# Side-chain swaps in a nanobody against a Myxococcota C_GCAxxG_C_C family protein

The nanobody covered a largely helical surface on its target, a C_GCAxxG_C_C family protein from Myxococcota. There, aromatic and aliphatic side chains lay among charged and polar ones.

Target sequence: MAESSERALTPDEAAYVAAAREKAFVLYEGAKTPHRSCGIALAETFGVPTPAYQALRRGGITGKGSCGAIRAGEQVLGELLGDPSPTGGVTQGLRDAVSWYQQAWHARMFAGQDKPDVVCDSLVRPHGDFMGPARKAFCTNLAADVAALTAEALCRFATVRPEITRLELG

Starting nanobody: EVQLVESGGGLVQPGGSLRLSCAASDYTADEYSMGWYRQAPGKGREFVAAINFLDVTFVADSVKGRFTISRDNSKNTVYLQMNSLRAEDTAVYYCAAQKFLQIGKLYWGQGTQVTVSS

Predicted complex (target, then binder):
Amino acid sequence: MAESSERALTPDEAAYVAAAREKAFVLYEGAKTPHRSCGIALAETFGVPTPAYQALRRGGITGKGSCGAIRAGEQVLGELLGDPSPTGGVTQGLRDAVSWYQQAWHARMFAGQDKPDVVCDSLVRPHGDFMGPARKAFCTNLAADVAALTAEALCRFATVRPEITRLELG
Amino acid sequence: EVQLVESGGGLVQPGGSLRLSCAASDYTADEYSMGWYRQAPGKGREFVAAINFLDVTFVADSVKGRFTISRDNSKNTVYLQMNSLRAEDTAVYYCAAQKFLQIGKLYWGQGTQVTVSS
């Protein structure tokens, strides 16, 4: 666990992380493809089914839940690394990936904050109107950052990871 | 850590133009989204524009159509082209950077004054 979580990524892994970051950005931003909300952008980036991610939109629909992108990263890891049997135990890969992922977004994305407030309304409030460009810029980068962390967790802890398929943009 | 130095501010008449520059050091373009904020006397800092690592731009409604953000990665420089300036654009303009995977923190330059006055 510690050695794999501390190692440098290979060039192929770095390219995988970059591809996930770019895809999630494009899906959320919505200029080149129709907009996907934060959790859905994460699911679609990694090719997992999106319907279960609908309730993560806008901080659990209400703005009062946690950031849907951050929560979606955990769900993607569960989908890809968990035991497919509903009665199976927690796989070691999933345990390690989620532990690393939670520490990474907490410590890296919100460095200098002891207990960062990741409730959707709290994260977006400093950026003005929810429909405005400042909030859109912030959340687009947030979704891309989360996709990068999720991709890195897959590089470090998955035996097999999904291809990041290209978006056909014209 | 990234260091940002703004330039290009000054006094201009209404309807005029200015181009602000932000020179960045310790900078890798794919690691940062860059932006401009402004602060008028007695007010909080206000978002003006941002350009991300894919060169996609976001522009505040109050300046859309008049201001354009761009970057030149060979010079590690971000620009804000300001056209059709108005008195209400008077402010200190700050360059800002947001590092990849550090969404909770902005790095700031020292600011450059823009004054729009007849």

Residues are numbered sequentially along each chain, not by an antibody scheme. All structures and binding effects were computed and would need testing at the bench. Each mutant was made from, and compared with, the best design so far, called the template.

## 1. Asn52→Gln + Phe58→Tyr + Ile103→Tyr

Predicted affinity decreased sharply, and the mutant had no reliable binding pose. In the template, CDR2 residue Asn52 touched target Phe25, and Phe58 lay against target Glu29, Lys136 and Ala137. CDR3 residue Ile103 nestled among target Met109, Phe110, Phe138, Asn141 and Leu142, a mostly hydrophobic site that tyrosine may have overfilled.

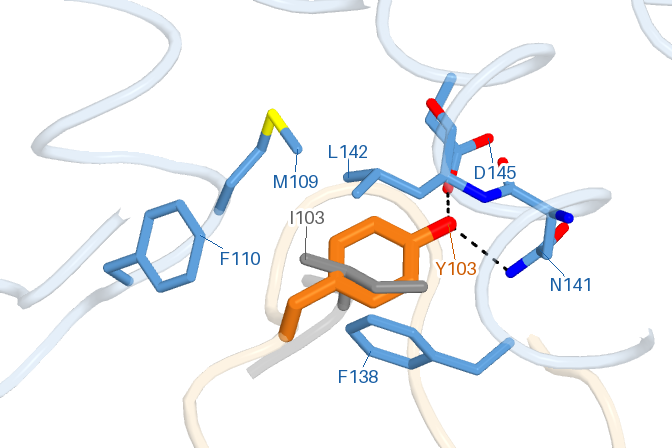
Ile103→Tyr near target Met109, Phe110 and Phe138, with the old side chain gray, the new one orange and target residues blue. Dashes in these pictures mark polar contacts in a single prediction; the discussion ignores those that don't recur across predictions.

## 2. Ser33→His + Ile103→Phe

This pair caused a large decrease in predicted affinity and left the pose uncertain. Ser33, in CDR1, had hydrogen-bonded to target Asn141, which Ile103 also touched. Both swaps introduced rings, so crowding at either position was plausible.

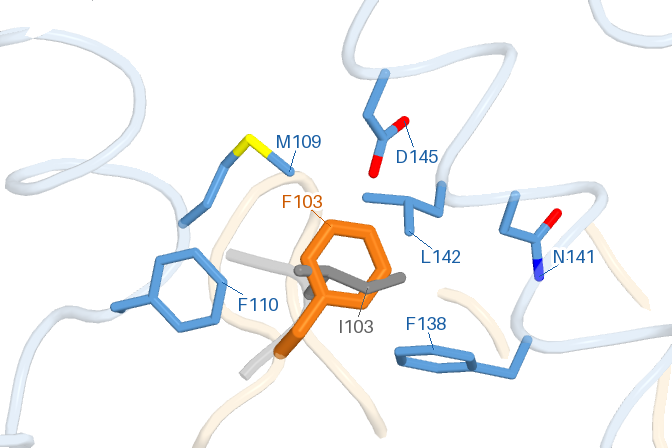
Ile103→Phe beside target Met109, Phe110, Phe138 and Leu142.

## 3. Phe53→Glu + Leu54→Phe + Val56→Lys

Predicted affinity decreased steeply, with no dependable placement of the nanobody. All three original CDR2 side chains had packed around target Phe25. Two became charged, which probably suited that aromatic surface poorly.

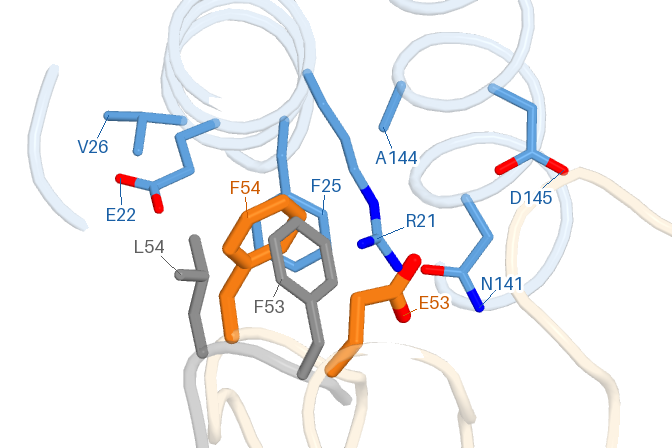
Leu54→Phe + Phe53→Glu, laid onto the template's pose near target Arg21, Glu22 and Phe25.

## 4. Asp30→Tyr + Phe53→Glu

The result was a large decrease in predicted affinity, without a credible pose. Asp30, in CDR1, had formed a backbone hydrogen bond to target Arg21, which tyrosine could in principle retain. The loss of Phe53's ring against target Arg21 and Phe25 was the likelier cause.

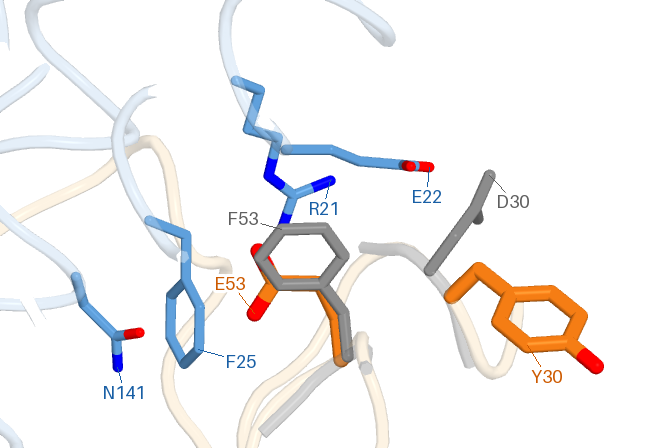
Phe53→Glu + Asp30→Tyr, overlaid on the template's pose beside target Arg21 and Phe25.

## 5. Leu54→Val + Phe100→Met + Leu101→Thr

Predicted affinity decreased greatly, and no pose could be trusted. Leu54 had touched target Glu22 and Phe25. In CDR3, Phe100 had rested on target Arg21, Asp145 and Ala148, and Leu101 on target Asp145 and Leu149. Smaller side chains may have left these surfaces poorly covered.

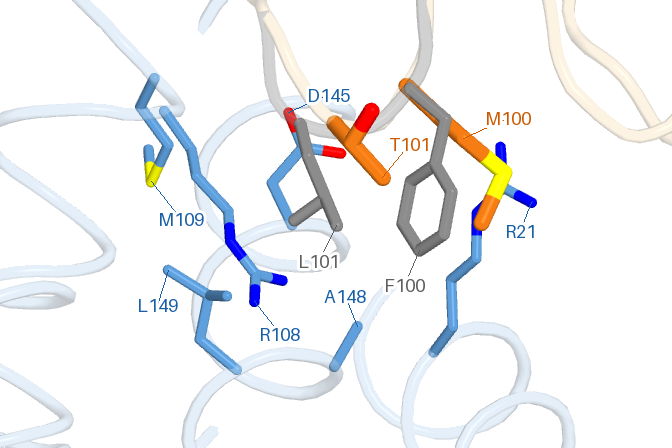
Leu101→Thr + Phe100→Met, placed on the template's pose near target Arg21, Asp145 and Leu149.

## 6. Val56→Tyr + Phe58→Tyr

Predicted affinity increased, and this mutant became the template. Tyr56 kept valine's contacts with target Phe25 and Glu29 and also reached Ala31 and Lys32. Tyr58 preserved phenylalanine's packing, added target Pro133 and hydrogen-bonded to target Glu29, as its new hydroxyl would allow. Either swap could have supplied the gain.

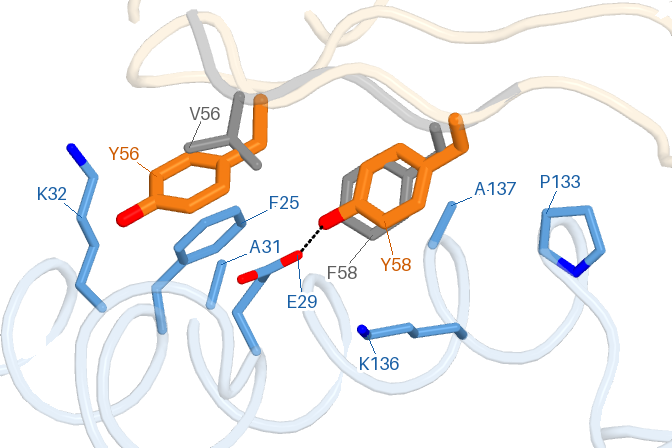
Phe58→Tyr + Val56→Tyr with target Phe25, Glu29, Lys32 and Lys136.

## 7. Phe53→Glu + Leu101→Gln

A marked decrease in predicted affinity followed, and the pose was unresolved. Phe53 had covered target Arg21, Glu22 and Phe25, while Leu101 combined packing with backbone hydrogen bonds to target Met109 and Asp145. Polar replacements probably weakened hydrophobic contact in both loops.

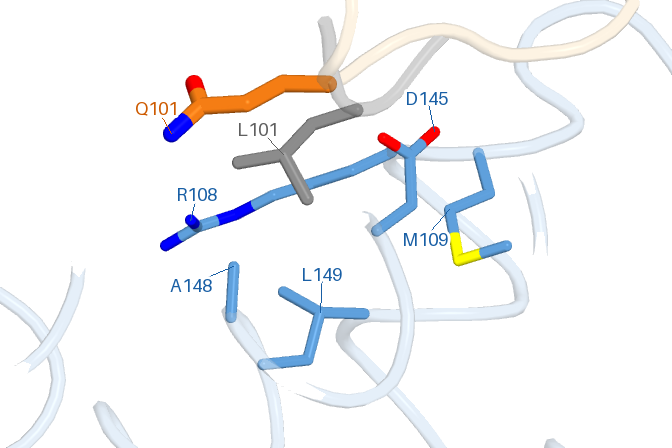
Leu101→Gln, superimposed on the template's pose near target Met109, Asp145 and Leu149.

## 8. Ser33→Thr + Asn52→Gly + Tyr56→Val

Predicted affinity increased substantially, making this the new template. Thr33 kept the hydrogen bond to target Asn141. Gly52 made no persistent contact, whereas Asn52 had touched target Phe25 and, in the preceding template, bonded to Asn141. The restored Val56 held target Phe25 and Glu29 but gave up Ala31 and Lys32.

Elsewhere in the nanobody, Gln98 gained a hydrogen bond to target Asn141, and Tyr58 lost its bond to target Glu29. Removing the side chain at position 52 may have let the loops settle around Asn141, although the contacts alone did not explain so large a gain.

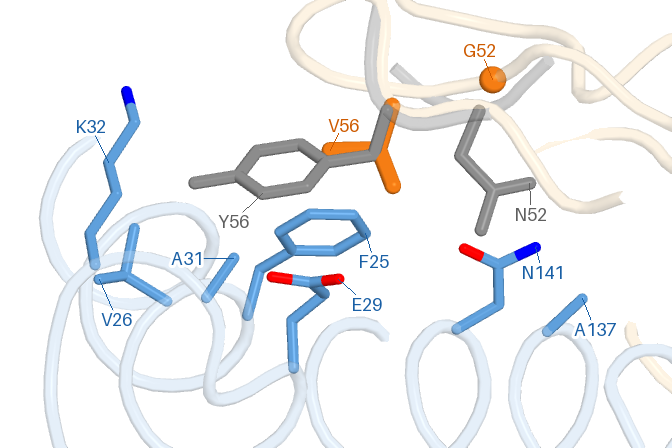
Tyr56→Val + Asn52→Gly near target Phe25, Glu29 and Asn141.

## 9. Phe100→Tyr + Leu101→Tyr + Gln102→Pro

These CDR3 swaps decreased predicted affinity severely and gave no convincing pose. Gln102 had only grazed target Arg108, Met109 and Asp145, but its neighbor Leu101 bonded to Met109 backbone to backbone. Proline may have distorted this segment, or the tyrosines may have crowded target Asp145.

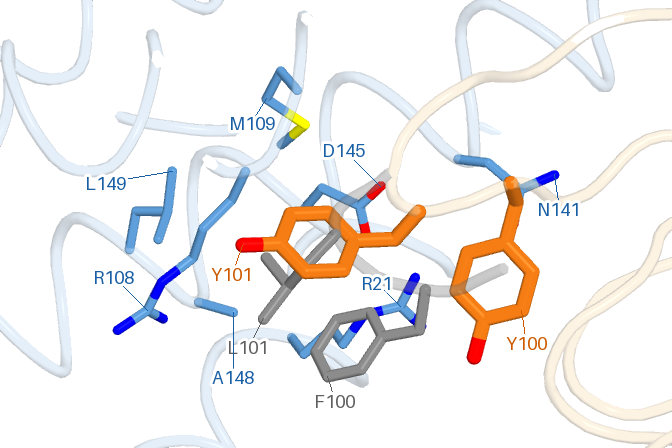
Leu101→Tyr + Phe100→Tyr beside target Arg21, Asp145 and Leu149.

## 10. Tyr58→Arg + Leu101→Ile + Gly104→Phe

Predicted affinity decreased heavily, and the binding mode was undefined. Arginine put a positive charge where Tyr58 had met target Lys136. Leu101 and Gly104 had both hydrogen-bonded to the backbone of target Met109, an arrangement that altered branching or added bulk could have disturbed.

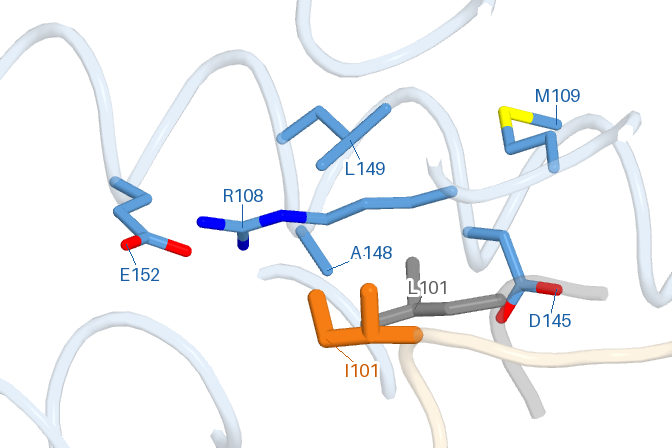
Leu101→Ile near target Met109, Asp145 and Leu149.

## 11. Phe53→Ala + Tyr58→Trp

Predicted affinity decreased. Ala53 still touched target Phe25 but no longer Arg21 or Glu22. Trp58 retained target Lys136 and Ala137 and added Phe25, Pro133 and Thr140. However, the nanobody lost Leu54's packing on target Phe25 and the hydrogen bonds from Asp30 to target Arg21 and Gln98 to target Asn141. The wider reach of tryptophan apparently did not compensate.

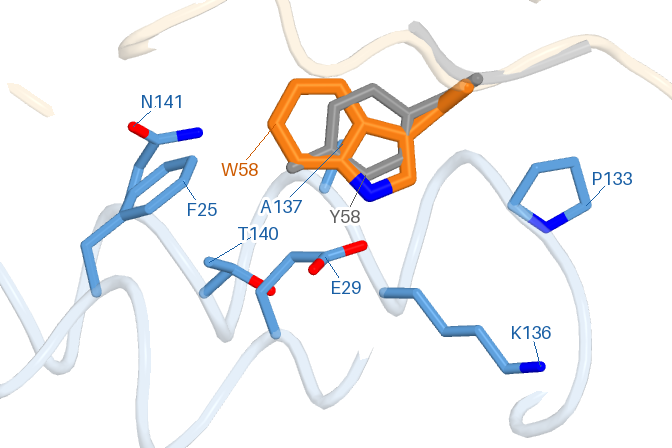
Tyr58→Trp among target Phe25, Pro133, Lys136 and Thr140.

## 12. Phe100→Leu + Leu101→Asp

The decrease in predicted affinity was large, and no reliable pose emerged. Aspartate placed a negative charge where Leu101 had packed against target Asp145 and Leu149, probably causing repulsion. Leu100 also lacked the flat ring that had met target Arg21.

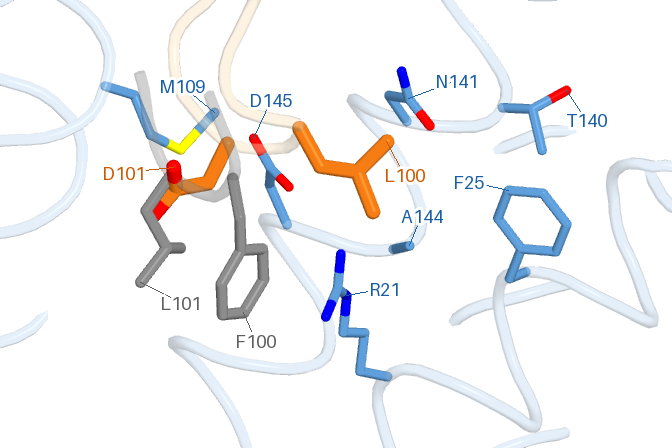
Leu101→Asp + Phe100→Leu, laid onto the template's pose near target Arg21, Met109 and Asp145.

## 13. Val59→Thr + Phe100→His

Predicted affinity decreased strongly, leaving the pose in doubt. Val59, in CDR2, had only brushed target Pro133, so suspicion fell mainly on position 100. Histidine, smaller and more polar than phenylalanine, may have packed poorly on target Arg21 and Ala148.

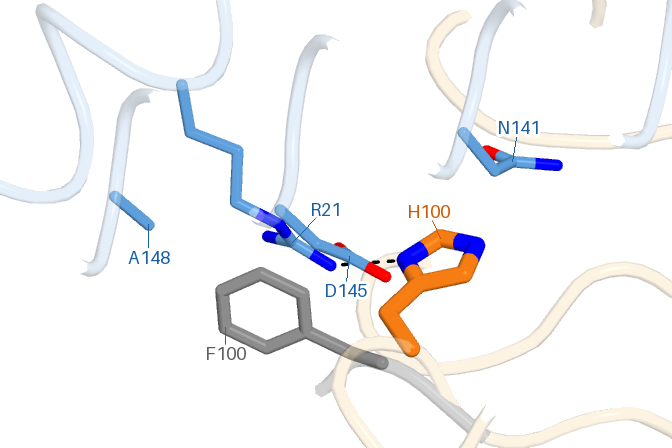
Phe100→His with target Arg21, Asp145 and Ala148.

## 14. Val56→Thr + Tyr58→Gln

This mutant showed decreased predicted affinity. Thr56 still touched target Phe25 and Glu29, and Gln58 retained target Lys136 and Ala137 while adding Pro133. Nanobody Gln98, however, lost its bond to target Asn141. That loss, or less hydrophobic packing by the replacements, could have accounted for the decline.

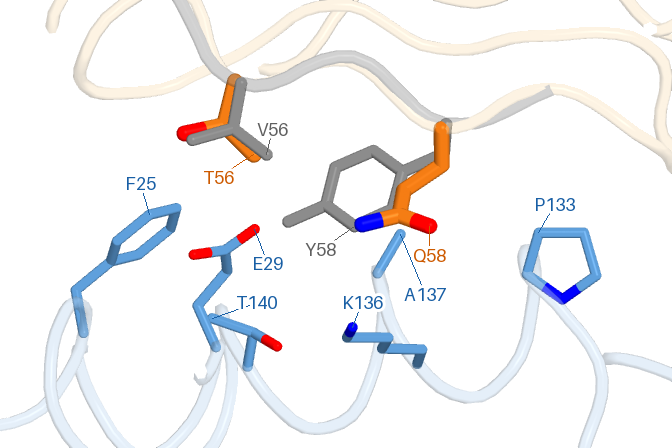
Tyr58→Gln + Val56→Thr near target Phe25, Glu29 and Lys136.

## 15. Tyr58→Glu + Phe100→Ile + Leu101→Phe

Predicted affinity decreased by a wide margin, with no trustworthy pose. Glutamate replaced the ring lying on target Lys136 and Ala137. Positions 100 and 101 stayed hydrophobic but changed shape, possibly spoiling their fit around target Asp145.

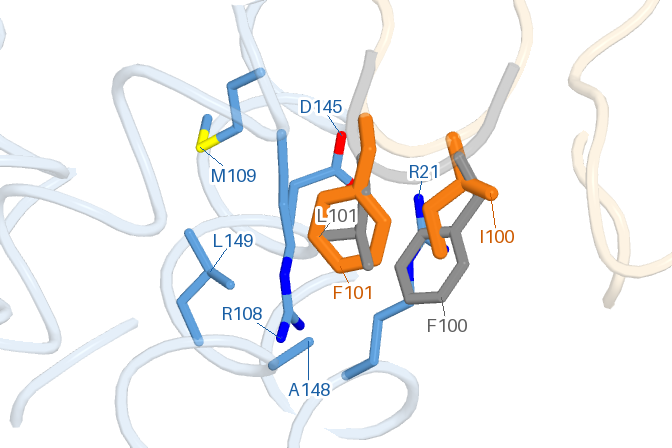
Leu101→Phe + Phe100→Ile beside target Arg21, Asp145 and Leu149.

## The best design and what the predictions favored

Mutant 8 was best overall, with a confidently modelled interface and much higher predicted affinity than the start. It carried Ser33→Thr + Asn52→Gly + Phe58→Tyr.

Final nanobody: EVQLVESGGGLVQPGGSLRLSCAASDYTADEYTMGWYRQAPGKGREFVAAIGFLDVTYVADSVKGRFTISRDNSKNTVYLQMNSLRAEDTAVYYCAAQKFLQIGKLYWGQGTQVTVSS

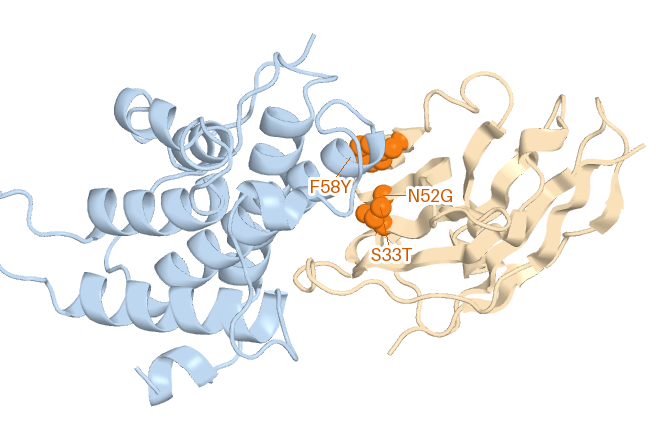
The final complex, with the target pale blue, the nanobody pale orange and side chains differing from the start as orange spheres.

Because swaps always came in groups, individual preferences remained inferences. In CDR3, the predictions favored aromatic Phe100 against target Arg21 and Ala148, aliphatic Leu101 against target Leu149, and Ile103 in the hydrophobic site around target Phe110 and Phe138. Leu101, Ile103 and Gly104 also bonded to the backbone of target Met109.

In CDR2, they favored hydrophobic Phe53, Leu54 and Val56 around target Phe25, with glycine at 52 and tyrosine at 58 over target Lys136 and Ala137. Framework Phe47 covered target Pro133 and Ala134. Polar Thr33 and Gln98 supplied hydrogen bonds to target Asn141, and Asp30 made a backbone bond to target Arg21.

The predictions argued against charged replacements in the CDR2 packing positions, loss of the ring at 53, aromatics at 103, and every replacement tried at 100 or 101.